The binder covers a face of a bacterial DUF6883 domain-containing protein made up of β-strands, the helices beside them and nearby loops. This surface is rich in arginine and lysine, interspersed with glutamates and nonpolar side chains. The binder is a helical minibinder of 94 residues.

Target sequence: MPNASEAEVPEAKIVRYLLNPNHRSGKSKAQFFLRHGFRSEEWAKLATALLQHASENEVTRREPTPLGERFVIDGLIALADGSTAMLRVVWFIETGETIARLATAYPVRSKRTTQ

Starting binder sequence: QEEARRERRRQLMRLFLQAFQQFLQRAQQGEGEEEDELESMMDELMDYFYDNLSDLFSAEEFFELFSQRFGEEEVQLFRDYFHEYFSDFFFANQ

The two are predicted to dock like this:
């Protein structure tokens, strides 16, 4: 992923979506992260973990859209409770920009061993 | 200056509608298949709207143009997601 060290994780994306169990489309994602020890008042811990995940893993898939390019990264992440999970993290670079912003993150099964 | 702004508004609206159409086609085909991936695409649309269109269109103006391109069900889907995406954010910043 281009400029991975400068990727952005907005606080609102963490607090209002990924750690918000009342979010319509993010409910199951929030339940996962909260169950594994992340907390909204410490949102930066999740942001740091997602940035580290992006720095340590290769881009699995690049997908162009009319608005920009999606970068999908599948890789292991260390969770706040000390466990490990396979996480899919999607980053987006808008057309004309160079810095990725977090779109979403969620657990996936290890597809290489079962598919 | 004014013509350039109107052209930029039209261009951004056209690209946004194309991206939403791409989203609907992916959802219909089931390619990439997880609900979470489809939701990530909708979040990208919301992020893009916030960053690029929200200063150029009122919500009323945007949805009027949006409804000219898509059916009532698609417009309502987008409207429901739009409301949820922005509701807590607006209250926290007000």
């Amino acid at each position: 992923m281009p400029n991975a060290s400068e990727a952005e994780v907005p606080e609102a994306k963490i607090v209002r979506y990924l750690l918000n169990p009342n979010h319509r489309s993010g409910k199951s994602k929030a339940q996962f992260f909260l169950r594994h020890g992340f907390r909204s008042e410490e949102w930066a811990k999740l942001a740091t973990a997602l940035l580290q995940h992006a720095s340590e893993n290769e881009v699995t898939r690049r997908e162009p859209t009319p608005l920009g390019e999606r970068f999908v990264i599948d890789g292991l992440i260390a969770l706040a409770d000390g466990s490990t999970a396979m996480l899919r993290v999607v980053w987006f670079i808008e057309t004309g920009e160079t810095i990725a912003r977090l779109a979403t993150a969620y657990p996936v099964r290890s597809k290489r061993t079962t598919q | 200056q004014e013509e350039a702004r109107r052209e930029r508004r039209r261009q951004l609206m056209r690209l946004f509608l194309q991206a939403f159409q791409q989203f609907l086609q992916r959802a219909q085909q089931g390619e990439g298949e997880e609900e979470d991936e489809l939701e990530s695409m909708m979040d990208e649309l919301m992020d893009y709207f916030y960053d690029n269109l929200s200063d150029l269109f009122s919500a009323e103006e945007f949805f009027e143009l949006f409804s000219q391109r898509f059916g009532e069900e698609e417009v309502q889907l987008f409207r429901d997601y739009f409301h949820e995406y922005f509701s807590d954010f607006f209250f926290a910043n007000q």

In the starting complex, binder helix 2 runs across the strands near target Arg70, helix 1 meets the loop bearing target Pro66 and Leu67, and helix 4 lies against target Arg24 and Ser25. All structures and outcomes here are model predictions, unverified by measurement. Each variant is compared with its parent, the best design up to that point.

## Variant 1: M41K

Binder Met41, on helix 2, packs against target Arg70. In complex with the target, M41K is predicted to enhance affinity, and it becomes the parent.

Lys41 keeps that packing and adds a salt bridge to target Glu63, while binder Arg26 loses its bridge to the same glutamate. Binder Ser40 and Asp43 also engage target Lys29. The new charge pairing plausibly outweighs the cost of placing lysine near the positive Arg70.

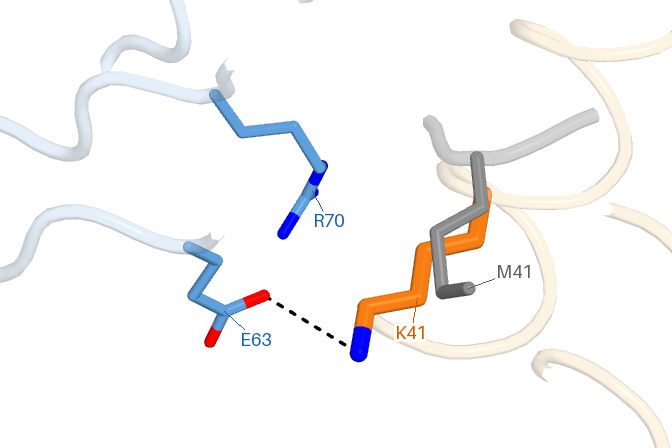
M41K is shown with target Glu63 and Arg70, with the old side chain in gray, the new one in orange and target residues in blue. Here and below, any dashes link polar atoms that lie close in one sampled model; the description keeps to bonds found in a majority of the models.

## Variant 2: K41Y/A92Q

Binder Lys41 pairs with target Glu63 and lies against Arg70, whereas binder Ala92, on helix 5, has no persistent target contact. The predicted binding call for K41Y/A92Q is a loss, and the parent is retained.

Tyr41 still packs on Arg70 but cannot form the salt bridge, which reverts to binder Arg26. Gln92 stays clear of the target. Removing the lysine's charge is the likelier cause, although the substitutions are not tested separately.

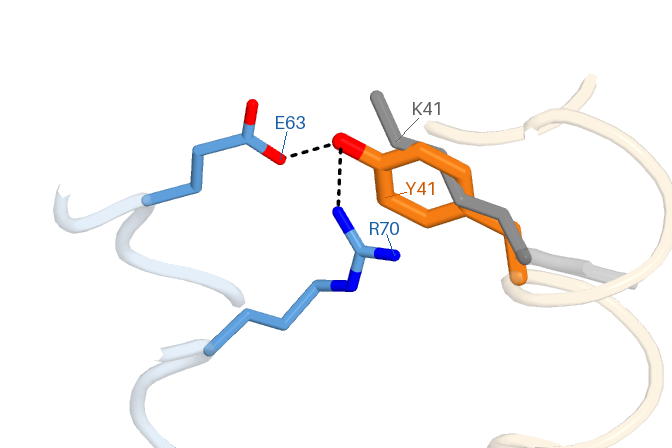
K41Y is shown with target Glu63 and Arg70.

## Variant 3: Y81M

Binder Tyr81, on helix 4, rests against target Ser25. Y81M likely disfavors complex formation to a large degree and is discarded.

The model cannot place this variant on the target with confidence, so there are no new contacts to interpret. A flexible methionine may be a poor replacement for the rigid ring, either against Ser25 or within the binder's own fold.

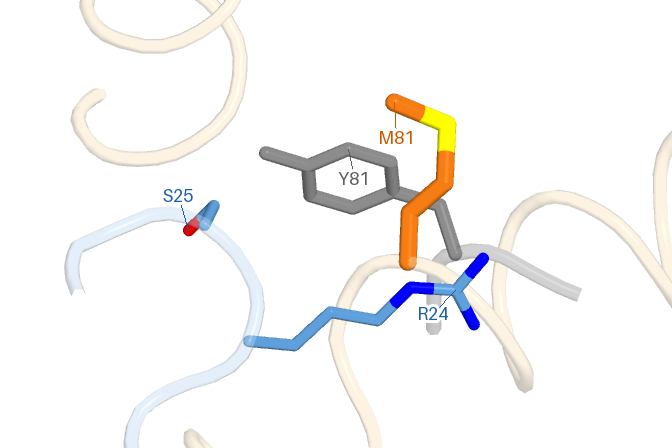
Y81M is shown with target Arg24 and Ser25.

## Variant 4: D43Y/F89E

Binder Asp43, on helix 2, hydrogen-bonds to target Tyr17 and Ser25 and forms a salt bridge with Lys29. Binder Phe89, on helix 5, packs on target Arg16 and His23. D43Y/F89E is predicted to reduce affinity sharply, and the parent stands.

No reliable binding arrangement emerges. A bulky ring could crowd the polar site around position 43, and glutamate removes an aromatic packing surface at 89. Either change, or both, could be responsible.

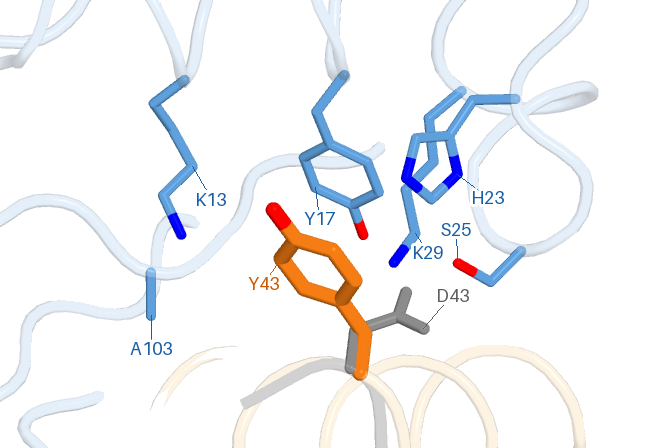
D43Y is shown with target Lys13, Tyr17, His23, Ser25, Lys29 and Ala103.

## Variant 5: F16Y

Binder Phe16, on helix 1, only grazes target Leu67. The computed binding call for F16Y is a gain, and the substitution is carried forward.

Tyr16 touches Leu67 just as lightly. Elsewhere, binder Asp88 comes to pack on target Arg24, and binder Glu33 approaches the like-charged target Glu63. These contacts do not explain why the added hydroxyl helps.

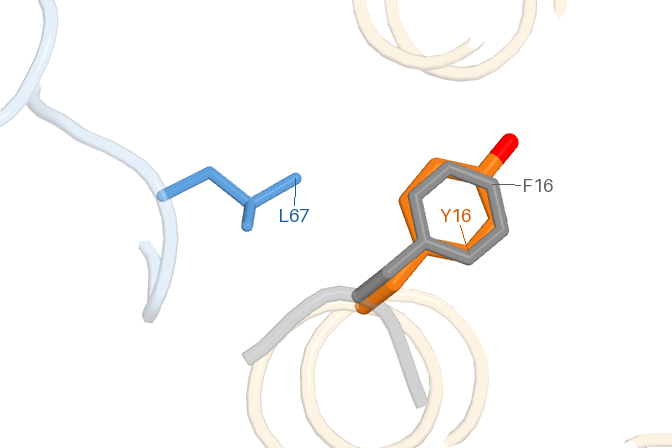
F16Y is shown with target Leu67.

## Variant 6: D43V

In the parent, binder Asp43 still makes polar contacts with target Tyr17, Ser25 and Lys29. D43V likely disfavors complex formation and is not adopted.

Val43 retains only the packing on Tyr17, and binder Glu39 takes up a salt bridge with Lys29. In this pose the aspartate has polar partners that valine cannot satisfy, which probably accounts for the loss.

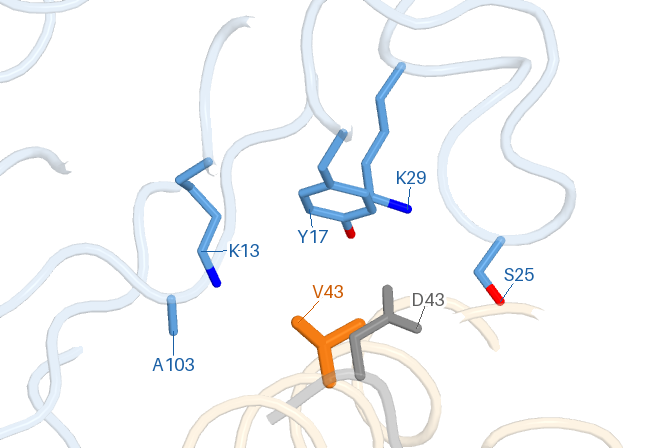
D43V is shown with target Lys13, Tyr17, Ser25, Lys29 and Ala103.

## Variant 7: E37D

Binder Glu37, on helix 2, forms salt bridges with target Arg61 and Arg88 and sits near Glu63. The model predicts that E37D lowers affinity, so glutamate stays.

Asp37 pairs with Arg70 instead and remains close to the negative Glu63. Binder Asp88 also loses contact with target His23 and Arg24. Because the charge is unchanged, the result suggests that glutamate's extra methylene is needed to reach Arg61 and Arg88.

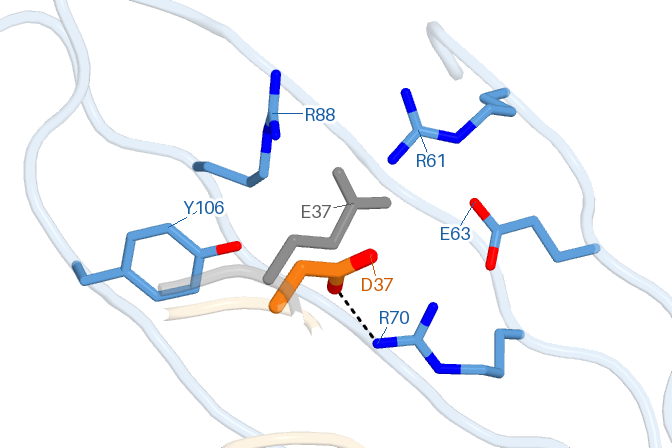
E37D is shown with target Arg61, Glu63, Arg70, Arg88 and Tyr106.

## Variant 8: E44H/D47Y

Binder Glu44 packs on target Arg70 and Ala103 and forms a salt bridge with Arg70. One helical turn along, binder Asp47 pairs with target Lys13. The predicted call for E44H/D47Y is a large loss, and the parent is kept.

The modelled complex is too uncertain to assign contacts. Both substitutions replace an acid facing a basic residue with a ring, so lost charge pairing and poor steric fit are each possible causes.

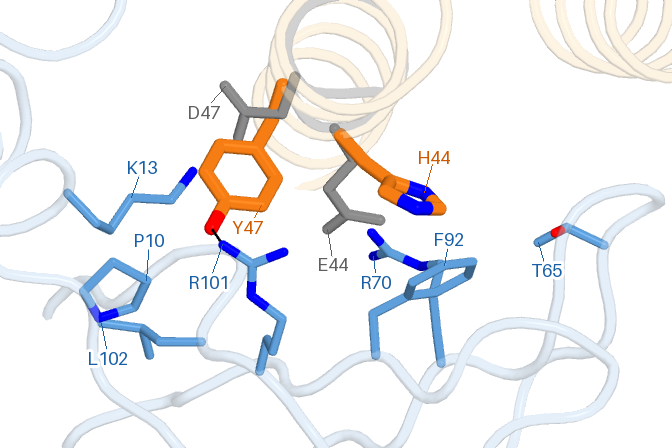
E44H and D47Y are shown with target Pro10, Lys13, Thr65, Arg70, Phe92, Arg101 and Leu102.

## Variant 9: E44I/D51R

Binder Glu44 lies against target Arg70 and Ala103, bridging to the arginine, while binder Asp51, further along helix 2, has no lasting target contact in this parent. E44I/D51R likely favors complex formation and becomes the new parent.

The binder shifts on the target. Ile44 packs on Arg70, Phe92 and Ala103, and Arg51 forms salt bridges with target Glu94 and Glu97 while lying against the like-charged Arg101. Binder Asn52 gains a hydrogen bond to Glu94, and binder Lys41 loses its bridge to Glu63.

Isoleucine appears to suit the nonpolar patch, and arginine the acidic one, but their contributions cannot be separated. The outcome does indicate that an acid at position 44 is not essential.

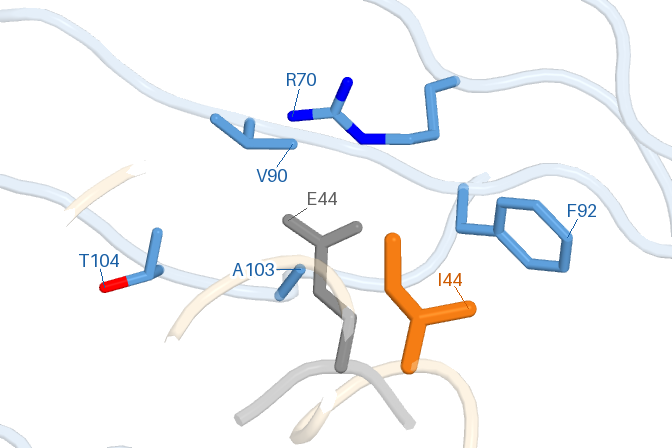
E44I is shown with target Arg70, Val90, Phe92, Ala103 and Thr104.

## Variant 10: Y16L

In the shifted pose, binder Tyr16 packs on target Leu67. Y16L is predicted to weaken binding greatly and is dropped.

The model finds no dependable placement for the binder. Nonpolar character alone seems insufficient here, and the ring or its hydroxyl may help position helix 1.

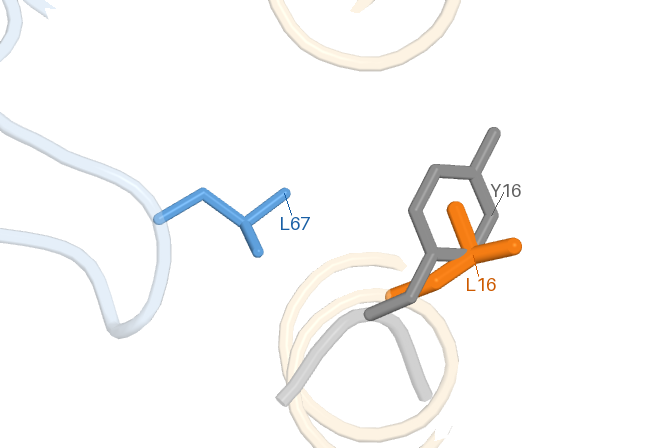
Y16L is shown with target Leu67, with the variant superimposed on the parent's pose.

## Variant 11: Y16F/D43V

Binder Tyr16 lies against target Leu67, while binder Asp43 now only brushes target Lys13 and Ala103. The computed binding call for Y16F/D43V is a loss, leaving the parent in place.

Phe16 makes only marginal contact with Leu67, and Val43 packs on Ala103. Binder Gln22 loses its hydrogen bond to the backbone of target Pro64. Given the earlier advantage of tyrosine over phenylalanine, position 16 is a plausible source of the loss, although this pair does not isolate it.

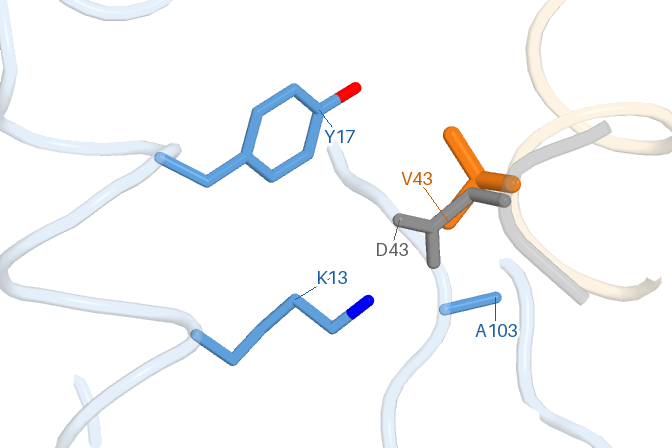
D43V is shown with target Lys13, Tyr17 and Ala103.

## Variant 12: E35A/D43V

Binder Glu35, on helix 2, makes no sustained target contact, and binder Asp43 has only its light contact with target Lys13 and Ala103. E35A/D43V likely favors complex formation, and both substitutions are carried forward.

Ala35 remains off the interface, while Val43 packs on Ala103. Binder Glu39 gains a hydrogen bond to target Tyr17, and binder Ser40 packs on target Val90.

D43V alone was unfavorable when the aspartate had polar partners. With those gone after the shift, valine may fit better. Alanine could also stabilize the acid-rich helix, so neither substitution can take sole credit.

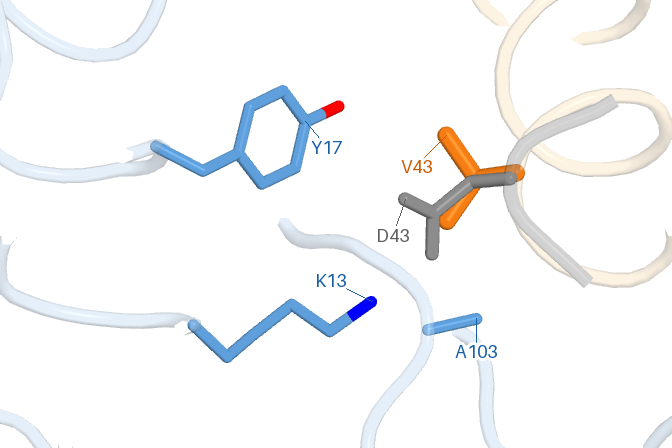
D43V is shown with target Lys13, Tyr17 and Ala103.

## Variant 13: Y16F

Binder Tyr16 continues to pack on target Leu67. Y16F is predicted to reduce affinity substantially, and tyrosine is retained.

The pose changes, and Phe16 no longer holds any contact with the target. Binder Gln18 and Ala19 leave target Pro66, and Ala19 also leaves Leu67, although binder Leu15 now reaches that leucine. This single substitution points to the hydroxyl as important for seating helix 1, but no hydrogen bond to the target explains its role.

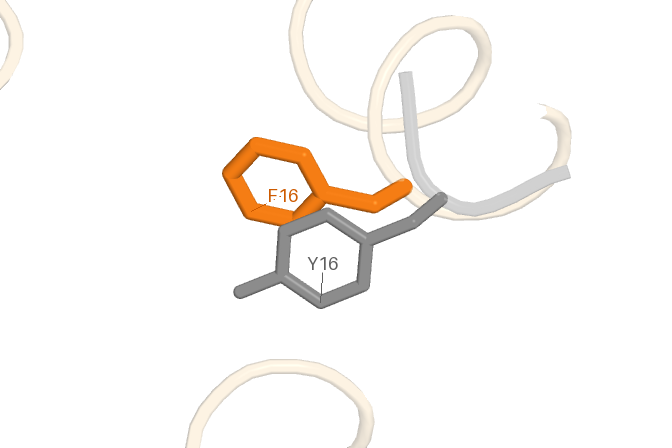
Y16F is shown with the parent binder superimposed on the new pose and no target residue near enough to draw.

## Variant 14: L15A/Y48F

Binder Leu15, on helix 1, packs on target Pro66, and binder Tyr48, on helix 2, packs on target Leu67 and Glu94. The predicted call for L15A/Y48F is essentially no change, so the parent remains.

Ala15 and Phe48 keep the same partners, although binder Gln22, Phe23 and Arg26 lose contacts along target Glu63 to Thr65. The ring at position 48 seems able to provide the packing without a hydroxyl.

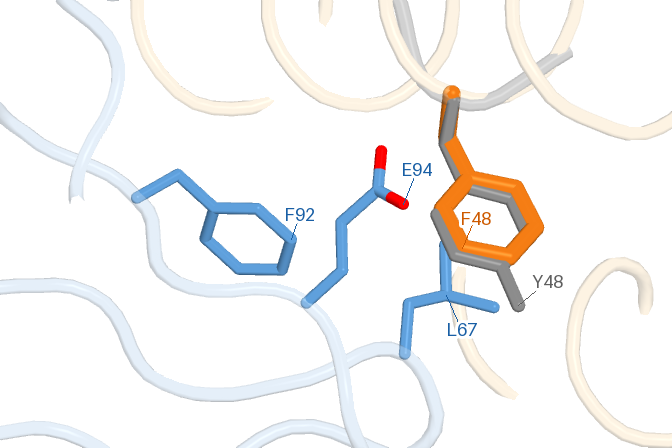
Y48F is shown with target Leu67, Phe92 and Glu94.

## Variant 15: L15A

Here the only residue replaced is binder Leu15, which rests on target Pro66. L15A likely leaves complex formation about the same and is not carried forward.

Ala15 just skims Pro66 and Leu67. The leucine's packing therefore appears to add little, which also suggests that Y48F was close to neutral in the preceding pair.

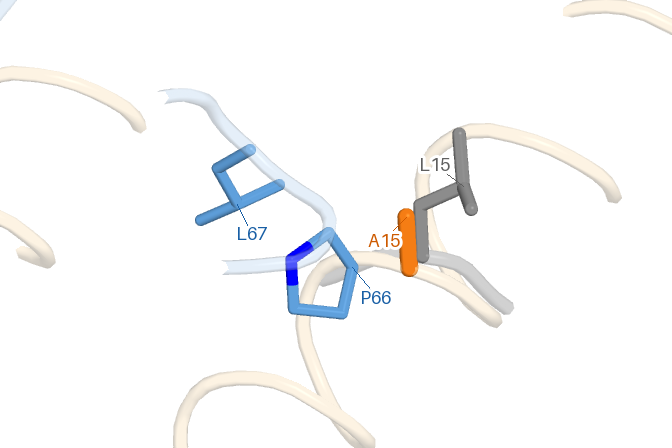
L15A is shown with target Pro66 and Leu67.

## Variant 16: E39R

Binder Glu39, on helix 2, hydrogen-bonds to target Tyr17 and Ser25 and forms a salt bridge with Lys29. E39R is predicted to cause a large drop in affinity, and the parent is unchanged.

The variant has no well-defined position on the target. Arginine would put a positive charge beside Lys29 and remove the carboxylate that accepts hydrogen bonds, a likely explanation for the loss.

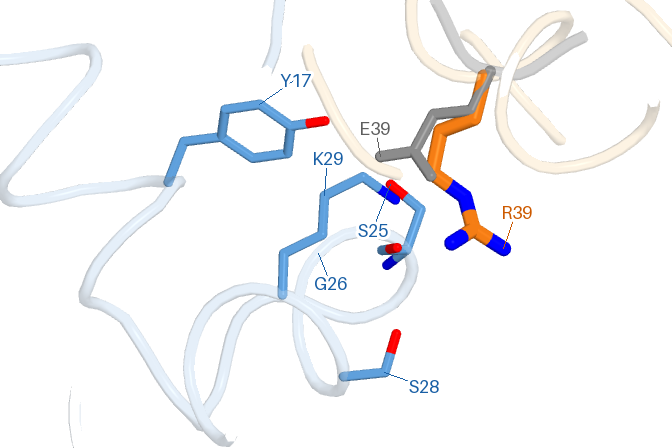
E39R is shown with target Tyr17, Ser25, Gly26, Ser28 and Lys29, with the variant superimposed on the parent's pose.

## Final design and target preferences

The best design is variant 12, which carries F16Y/E35A/M41K/D43V/E44I/D51R. Its interface is modelled with confidence, and its predicted binding is far better than that of the starting design.

Final binder sequence: QEEARRERRRQLMRLYLQAFQQFLQRAQQGEGEEADELESKMVILMDYFYRNLSDLFSAEEFFELFSQRFGEEEVQLFRDYFHEYFSDFFFANQ

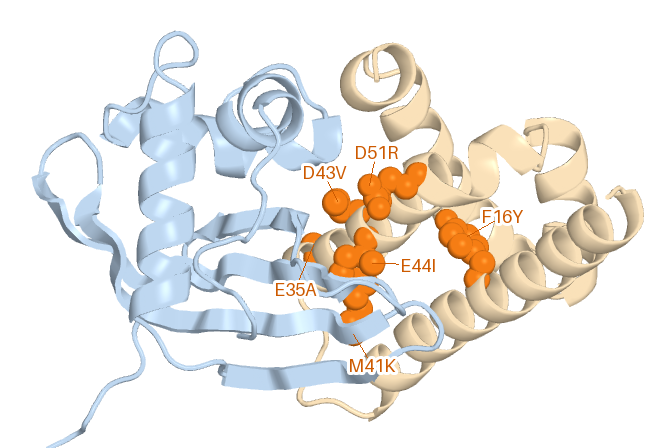
The final complex is shown with the target in pale blue, the binder in pale orange and the side chains that differ from the start as orange spheres.

The predictions favor a helix 2 that matches the target patch by patch. At one end, binder Glu37 reaches target Arg61, Arg70 and Arg88, and binder Glu39 engages target Tyr17, Ser25 and Lys29. In the middle, binder Val43 and Ile44 cover the area around target Ala103 and Phe92, although the value of valine depends on the surrounding design. Beyond them, binder Asp47 pairs with target Lys13, either tyrosine or phenylalanine at 48 packs on target Leu67, and binder Arg51 meets target Glu94 and Glu97. Lysine is favored at binder position 41, though its initial salt bridge does not persist.

Outside helix 2, the predictions favor tyrosine specifically at binder position 16, while position 15 tolerates alanine. Binder Tyr81 is also worth retaining, even though it is not among the final contacts. The changes to avoid are shortening Glu37, reversing the charge of Glu39, and replacing Tyr16 with phenylalanine or leucine or Tyr81 with methionine. Rings at binder positions 41, 43, 44 and 47 and an acid at 89 also warrant caution, although each was tested only as part of a pair.